# Reshaping a nanobody interface, round by round

The target is a dinitrogenase iron-molybdenum cofactor biosynthesis domain-containing protein, and the binder is a 126-residue nanobody. Every structure and binding effect described here is a computational prediction rather than a measurement.

Target sequence: MKKKFAFLLMGAHYDPQQHSARFETEKQVTYIYTVKDPQEAYAKVAELKEAGVGAIELCGAFGEGMARRIIDMTEGKIAVGFVVHLPEQDEIFARFFQK

Starting nanobody: QVQLVETGGGLVQPGGSLRLSCTASGFTSNIFYQRWVRQAPGKGLEWLSGITWGIGLTTYADSVKGRFTISRDNAKNTLYLQMNSLQPDDTAVYFCAADVYYDDYRGGRYEEREYWGQGTQVTVSS

Computed backbone of the complex, before any changes:
Amino acid sequence: MKKKFAFLLMGAHYDPQQHSARFETEKQVTYIYTVKDPQEAYAKVAELKEAGVGAIELCGAFGEGMARRIIDMTEGKIAVGFVVHLPEQDEIFARFFQK
Amino acid sequence: QVQLVETGGGLVQPGGSLRLSCTASGFTSNIFYQRWVRQAPGKGLEWLSGITWGIGLTTYADSVKGRFTISRDNAKNTLYLQMNSLQPDDTAVYFCAADVYYDDYRGGRYEEREYWGQGTQVTVSS
Repeated sequence: MKKKFAFLLMGAHYDPQQHSARFETEKQVTYIYTVKDPQEAYAKVAELKEAGVGAIELCGAFGEGMARRIIDMTEGKIAVGFVVHLPEQDEIFARFFQK
Repeated sequence: QVQLVETGGGLVQPGGSLRLSCTASGFTSNIFYQRWVRQAPGKGLEWLSGITWGIGLTTYADSVKGRFTISRDNAKNTLYLQMNSLQPDDTAVYFCAADVYYDDYRGGRYEEREYWGQGTQVTVSS
């Protein structure tokens, strides 16, 4: 079976039913899903676990603490990563999301 | 603000059972994860079990798997830890903790805080 990979985006402005994507190559199926908040994110992770997803990447809205909880939820059986930015980028990210 | 109050600790003989309760109050709508942690005399904190908000996905440390059960009553906003087959090395202060998220208006990132109860003593001794 092809490997399954998911990228999760989190933000209150998303509509998970409308905002999603699926790509398939000869080697892999890739999902991009959105969730509104951490409660939805953790429910989505449970769905991904049942769907046989082997790796999850988390957007910058998450962080290390939430990623560790997701690793716990998946019993360490799913590869979990999360996006960070360099500390010197903090101000420009703050300005970008302030608008 | 979330406040957590543990109850149900006490003295029990080896092989016995106890059920701990943790009642949450305050702004509990943004809780996304709850867990039980213990601290044995002279030792650090040991994570035991966790449960997610909503669907209630549960996980356990190997040291308690099969003996302890985490559960949650959403109507009472109460987290439980059923502890069976207790042994002297289960003696510890048991804490509940809740992870709560806050919208960071400006940063595009949720802030998280953890809140802890005061702990309840469990002593297993003949």

Numbering is sequential along each chain, without an antibody scheme.

The starting nanobody uses all three binding loops. In CDR1, its Phe32 rests against target Pro38, Tyr42 and Met66, while nearby backbone hydrogen-bonds to target Gln39. CDR2 touches target Gln39 and Met73. In CDR3, Asp99 forms a salt bridge with target Arg69, and Tyr110 lies against target Met10, Asp37 and Pro38.

Each round modifies the template, meaning the best design so far.

## Round 1: Asp99→Ile

Does Asp99→Ile strengthen or weaken the complex?

Result: It weakens the predicted complex.

Isoleucine cannot reproduce the aspartate's salt bridge with target Arg69. That is a plausible cause, but the variant's placement is too uncertain to reveal its contacts. Asp99 stays.

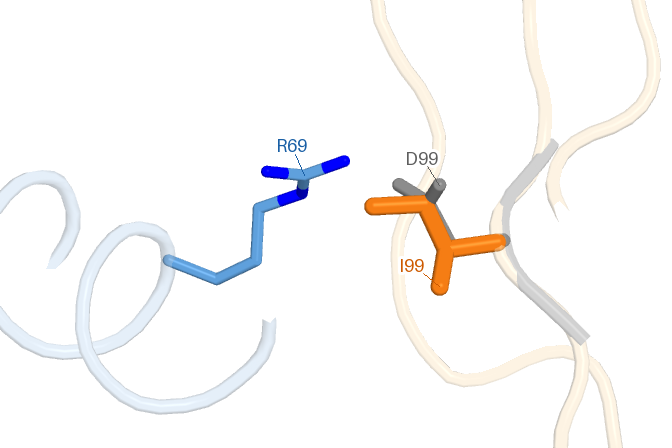
Asp99→Ile near target Arg69, with the variant overlaid on the earlier pose (old side chain gray, new orange, target residues blue). Here and below, any dashes link polar atoms that lie close in one sampled model; a bond that most other predictions lack is treated as absent in the text.

## Round 2: Trp53→Asp

Does the Trp53→Asp variant gain or lose affinity relative to the template?

Result: Neither gain nor loss is predicted.

Tryptophan leans on target Gln39, which aspartate only grazes. Binder Ser29 and Ile31 also lose their backbone hydrogen bonds to Gln39, yet these losses carry no clear cost. The template stands.

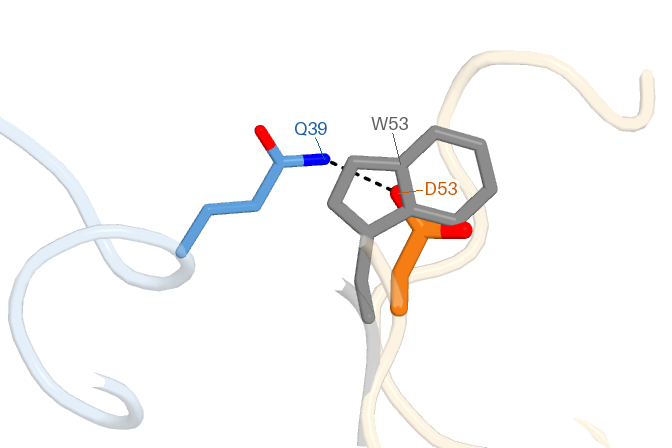
Trp53→Asp beside target Gln39.

## Round 3: Ile31→Val/Phe32→Ile

Does Ile31→Val/Phe32→Ile improve binding?

Result: Yes, predicted binding improves greatly.

Binder position 31 loses its backbone hydrogen bond to target Gln39 and has no stable partner. Ile32 still touches target Pro38 and Tyr42 but trades Met66 for Gln39. Nearby, binder Tyr33 and Thr52 now meet target Tyr42, and the Gly54 backbone bonds to target Gln39.

The smaller side chains may let the loops settle differently, though neither replacement can be credited alone. Both enter the template.

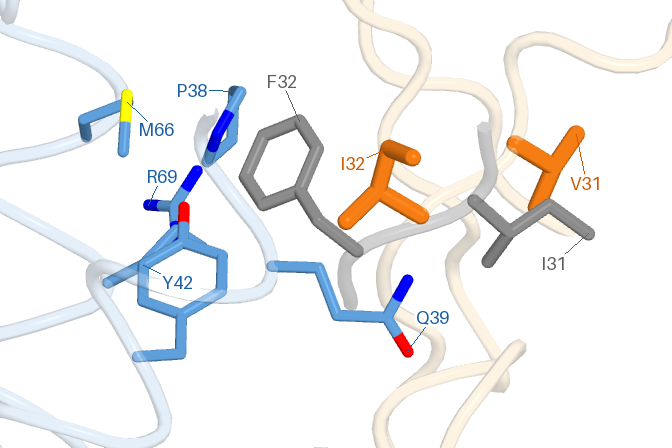
Ile31→Val/Phe32→Ile with target Pro38, Gln39, Tyr42, Met66 and Arg69.

## Round 4: Val31→Gln

Does Val31→Gln make the complex stronger or weaker?

Result: Stronger, according to the prediction.

Where valine has no lasting contact, glutamine reaches along target Asp37, Pro38 and Gln39, hydrogen-bonding to Asp37 and the Gln39 backbone. Its length and amide tip probably suit this polar start of a helix. Gln31 is carried forward.

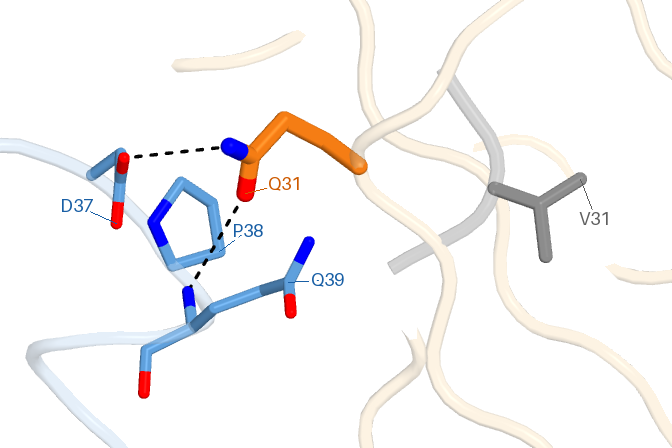
Val31→Gln with target Asp37, Pro38 and Gln39, the old binder overlaid on the new pose.

## Round 5: Arg106→Ile

Is affinity gained or lost with Arg106→Ile?

Result: Neither, as modelled.

This CDR3 arginine only brushes target Ala94, and isoleucine merely skims Ala94 and Phe97. There seems to be little contact at stake, and the template is unchanged.

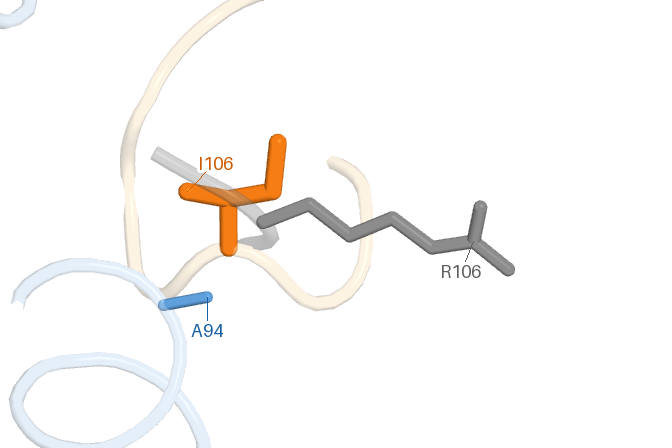
Arg106→Ile near target Ala94.

## Round 6: Arg106→Phe

Does Arg106→Phe improve binding to the target?

Result: No, it is predicted to be roughly neutral.

The faint touch on target Ala94 gives way to no consistent contact. A hydrophobic ring presumably offers little without a surface to cover. Arg106 stays.

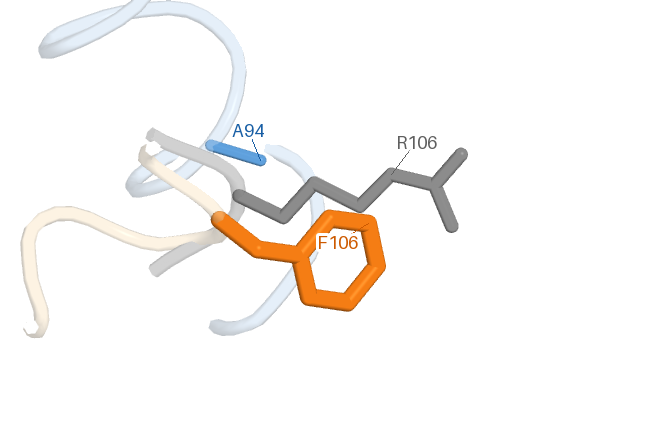
Arg106→Phe near target Ala94.

## Round 7: Gly54→Arg

Does Gly54→Arg strengthen or weaken the complex?

Result: It strengthens the modelled complex.

This CDR2 position keeps its backbone hydrogen bond to target Gln39 and adds a salt bridge with target Asp37. Neighbouring Ile55 also gains contact with target Glu40. A positive charge beside this acidic patch likely helps, and Arg54 joins the template.

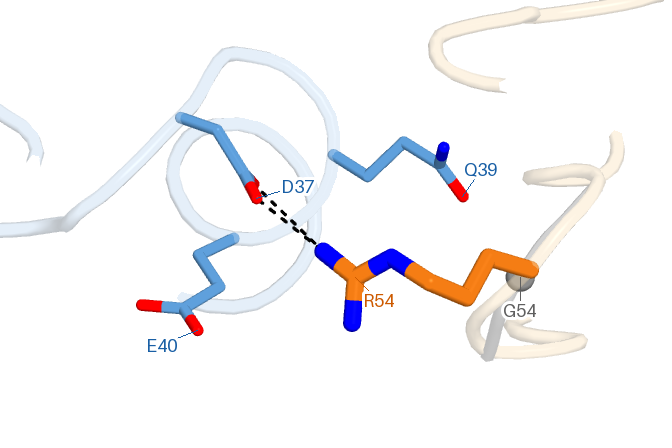
Gly54→Arg with target Asp37, Gln39 and Glu40.

## Round 8: Arg35→Leu

Does the Arg35→Leu variant gain or lose affinity?

Result: It loses predicted affinity.

Binder Arg35 lies against target Arg69, positive beside positive. Leucine keeps the contact and removes the like charge, while the salt bridge to Arg69 passes from binder Glu112 to Glu114. Relieving repulsion looks helpful, so the contacts do not readily explain the loss. Arg35 remains.

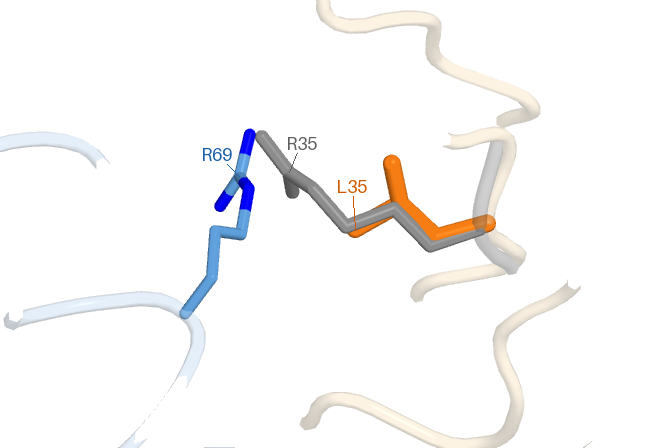
Arg35→Leu beside target Arg69.

## Round 9: Leu57→Val

Does Leu57→Val improve binding?

Result: No, computed binding is about the same.

In CDR2, leucine spans target Ala43 and Ala46, while the shorter valine reaches only Ala43. Binder Thr59 picks up Ala46, which may compensate. The template keeps leucine.

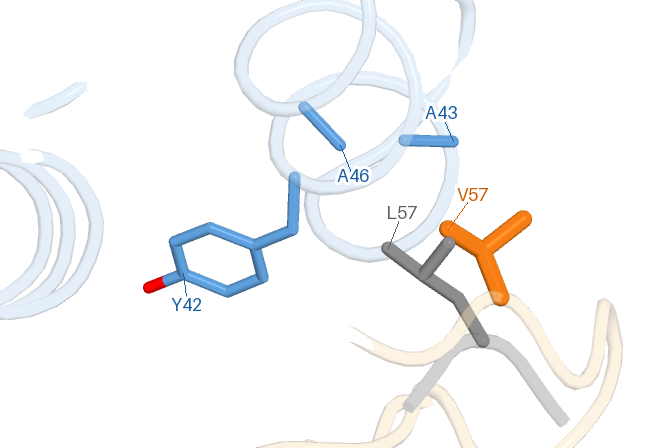
Leu57→Val with target Tyr42, Ala43 and Ala46.

## Round 10: Tyr110→Trp

Does Tyr110→Trp tighten or loosen the complex?

Result: It is predicted to do neither.

Both rings cover target Met10, Asp37 and Pro38, and the backbone hydrogen bond with target Ala61 survives. The patch appears to accept either aromatic. Tyr110 stays.

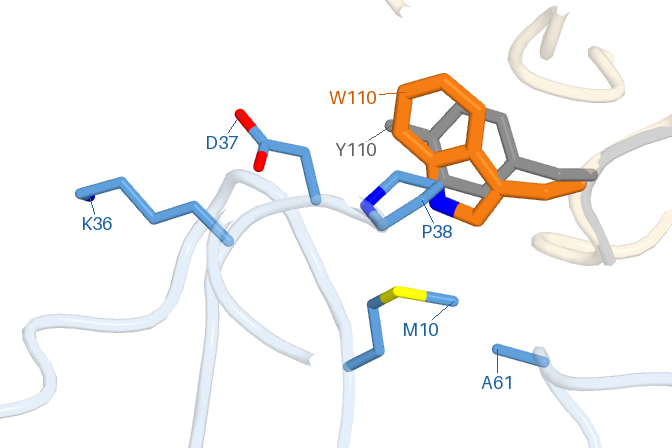
Tyr110→Trp with target Met10, Lys36, Asp37, Pro38 and Ala61.

## Round 11: Glu112→Met

Does Glu112→Met raise or lower affinity relative to the template?

Result: Expected affinity is about level.

Methionine preserves this CDR3 position's contact with target Gly65 but gives up the salt bridge to target Arg69. Binder Glu114 forms one instead, perhaps covering the loss. The replacement is not kept.

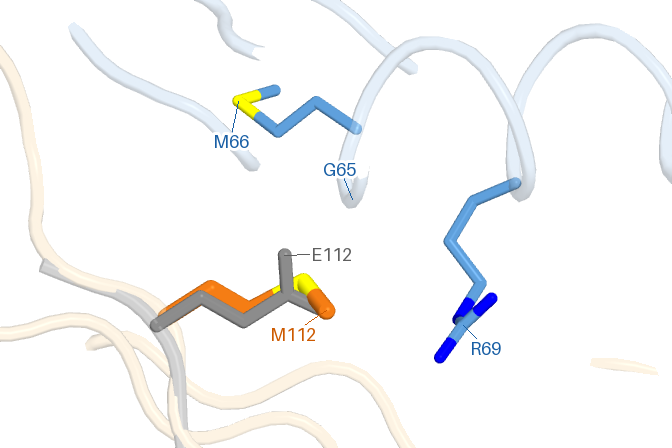
Glu112→Met with target Gly65, Met66 and Arg69.

## Round 12: Tyr33→Asp/Arg109→Trp

Does Tyr33→Asp/Arg109→Trp improve binding?

Result: No, it makes predicted binding far worse.

Binder Tyr33 sits against target Tyr42 and Arg69, whereas aspartate hydrogen-bonds to target Gln39. Binder Thr52 also leaves Tyr42, and binder Asn30 and Gln31 lose their bonds to Gln39. In CDR3, tryptophan drops arginine's hydrogen bond to the target Gly60 backbone and rests on target Gly60, Ala61 and Phe97.

Uncovering target Tyr42 may be costly, but the two effects cannot be separated. Neither replacement is kept.

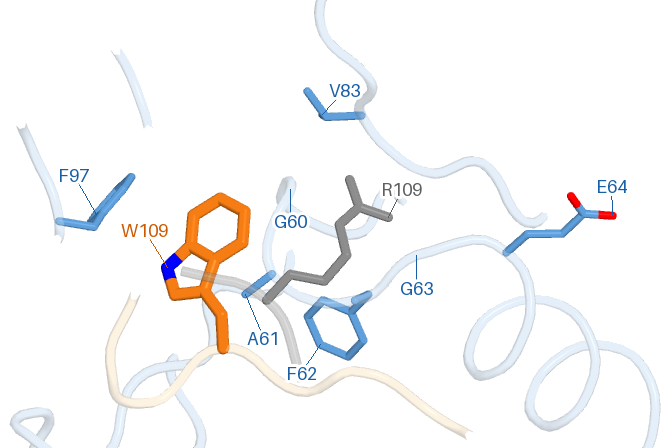
Arg109→Trp with target residues including Gly60, Ala61, Gly63 and Phe97.

## Round 13: Arg109→Gln

Does Arg109→Gln strengthen or weaken the complex?

Result: Neither, in the prediction.

Glutamine retains the bond to the target Gly60 backbone and the contact with Ala61, losing the one with Gly63. Positive charge seems unnecessary here. The template stands.

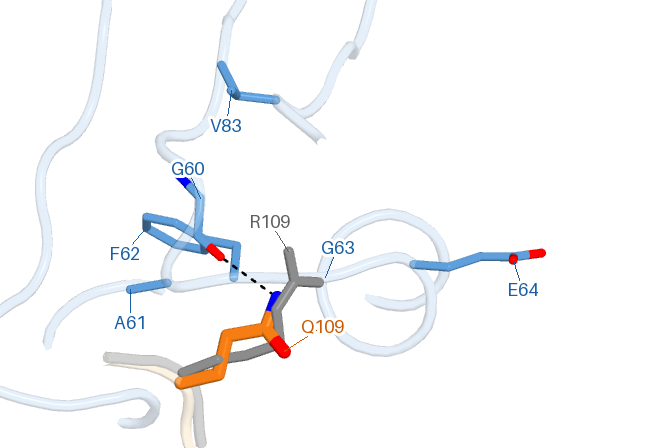
Arg109→Gln beside target Gly60 through Glu64 and Val83.

## Round 14: Ile55→Gln

Does the Ile55→Gln variant gain or lose affinity?

Result: It is expected to lose affinity.

This CDR2 isoleucine nestles against target Gln39 and Glu40, with its backbone hydrogen-bonded to Gln39. Glutamine still touches Gln39 but loses the bond and the Glu40 contact. The branched, nonpolar side chain may seat the loop better, and it stays.

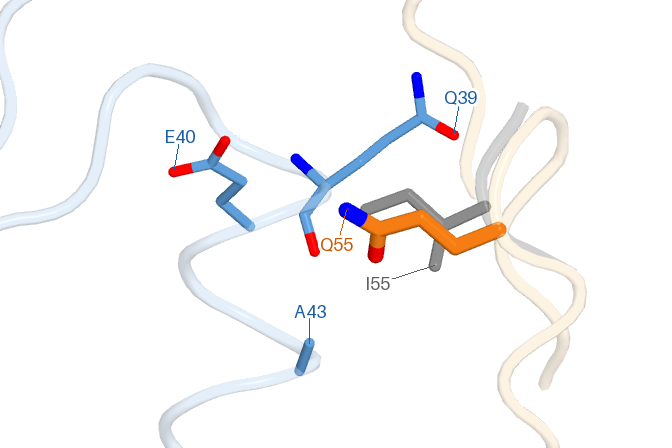
Ile55→Gln with target Gln39, Glu40 and Ala43.

## Round 15: Leu57→Val/Tyr110→Trp

Does Leu57→Val/Tyr110→Trp improve binding?

Result: No, the pair is computed to be roughly neutral.

Valine again lets go of target Ala46, and tryptophan preserves tyrosine's contacts. Combining them reveals no hidden benefit, so the template is unchanged.

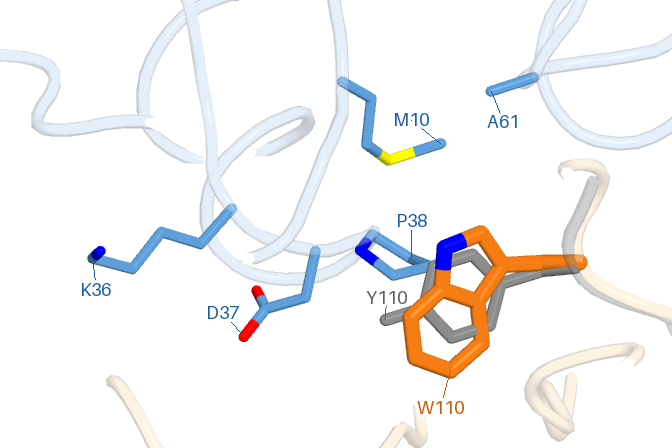
Tyr110→Trp in the paired variant, with target Met10, Lys36, Asp37, Pro38 and Ala61.

## Round 16: Tyr105→Pro

Does Tyr105→Pro make the complex stronger or weaker?

Result: Its modelled strength is about the same.

Tyrosine only grazes target Phe97, and proline finds no steady partner, suggesting that this part of CDR3 is peripheral. Tyr105 remains.

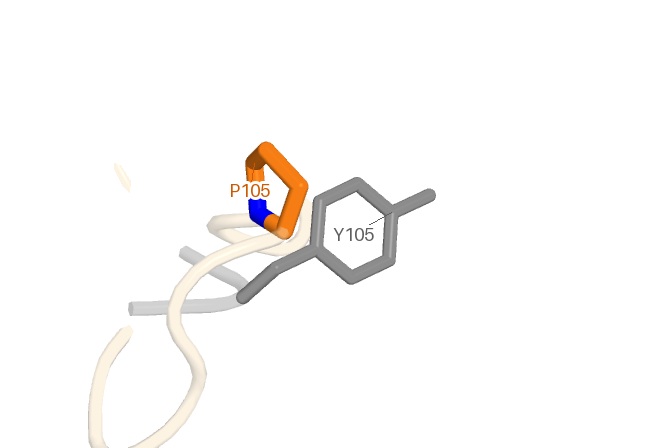
Tyr105→Pro, with no target residue near enough to draw.

## Round 17: Arg109→Gly

Is affinity gained or lost with Arg109→Gly?

Result: Neither gain nor loss is predicted.

Glycine gives up the bond to target Gly60 and the contact with Gly63, and hardly reaches Ala61. Arginine's interactions here apparently contribute little overall. The template stays as it is.

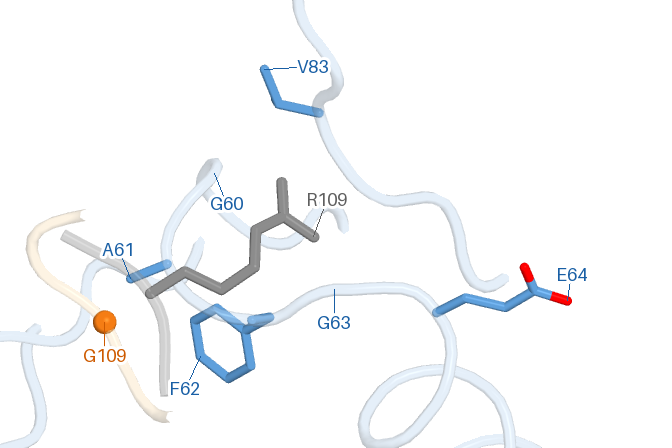
Arg109→Gly beside target Gly60 through Glu64 and Val83.

## The final design: Ile31→Gln/Phe32→Ile/Gly54→Arg

The best design is the template from round 7, predicted to bind far better than the start. Its interface is modelled with confidence and includes framework contacts: binder Trp47 meets target Asp72 and Met73, and binder Asp62 forms a salt bridge with target Lys77.

Final sequence: QVQLVETGGGLVQPGGSLRLSCTASGFTSNQIYQRWVRQAPGKGLEWLSGITWRIGLTTYADSVKGRFTISRDNAKNTLYLQMNSLQPDDTAVYFCAADVYYDDYRGGRYEEREYWGQGTQVTVSS

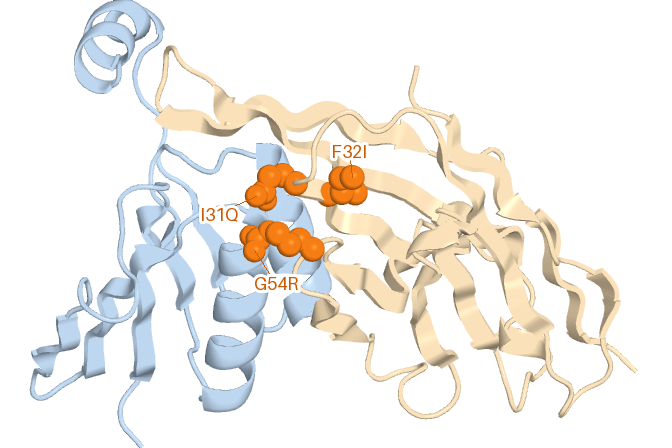
The whole final complex, with the target pale blue, the binder pale orange and side chains that differ from the start as orange spheres.

## What this target wants

The predictions favor CDR1 and CDR2 fitted closely around target Asp37 through Tyr42, with binder backbone hydrogen-bonding to Gln39. On the binder, that means a long polar glutamine at 31 and a positive arginine at 54, both facing target Asp37, plus a nonpolar isoleucine at 55. Isoleucine at 32 belongs to a favorable pair, though its own share is unknown.

Around target Arg69, they favor keeping the binder's acidic Asp99 and, despite its like charge, Arg35. Tyrosine or tryptophan serves at binder position 110, while 53, 57, 105, 106, 109 and 112 tolerate the single replacements tried without gaining from them.

The binder replacements to avoid, on these predictions, are Asp99→Ile, Arg35→Leu, Ile55→Gln and especially the combination Tyr33→Asp/Arg109→Trp.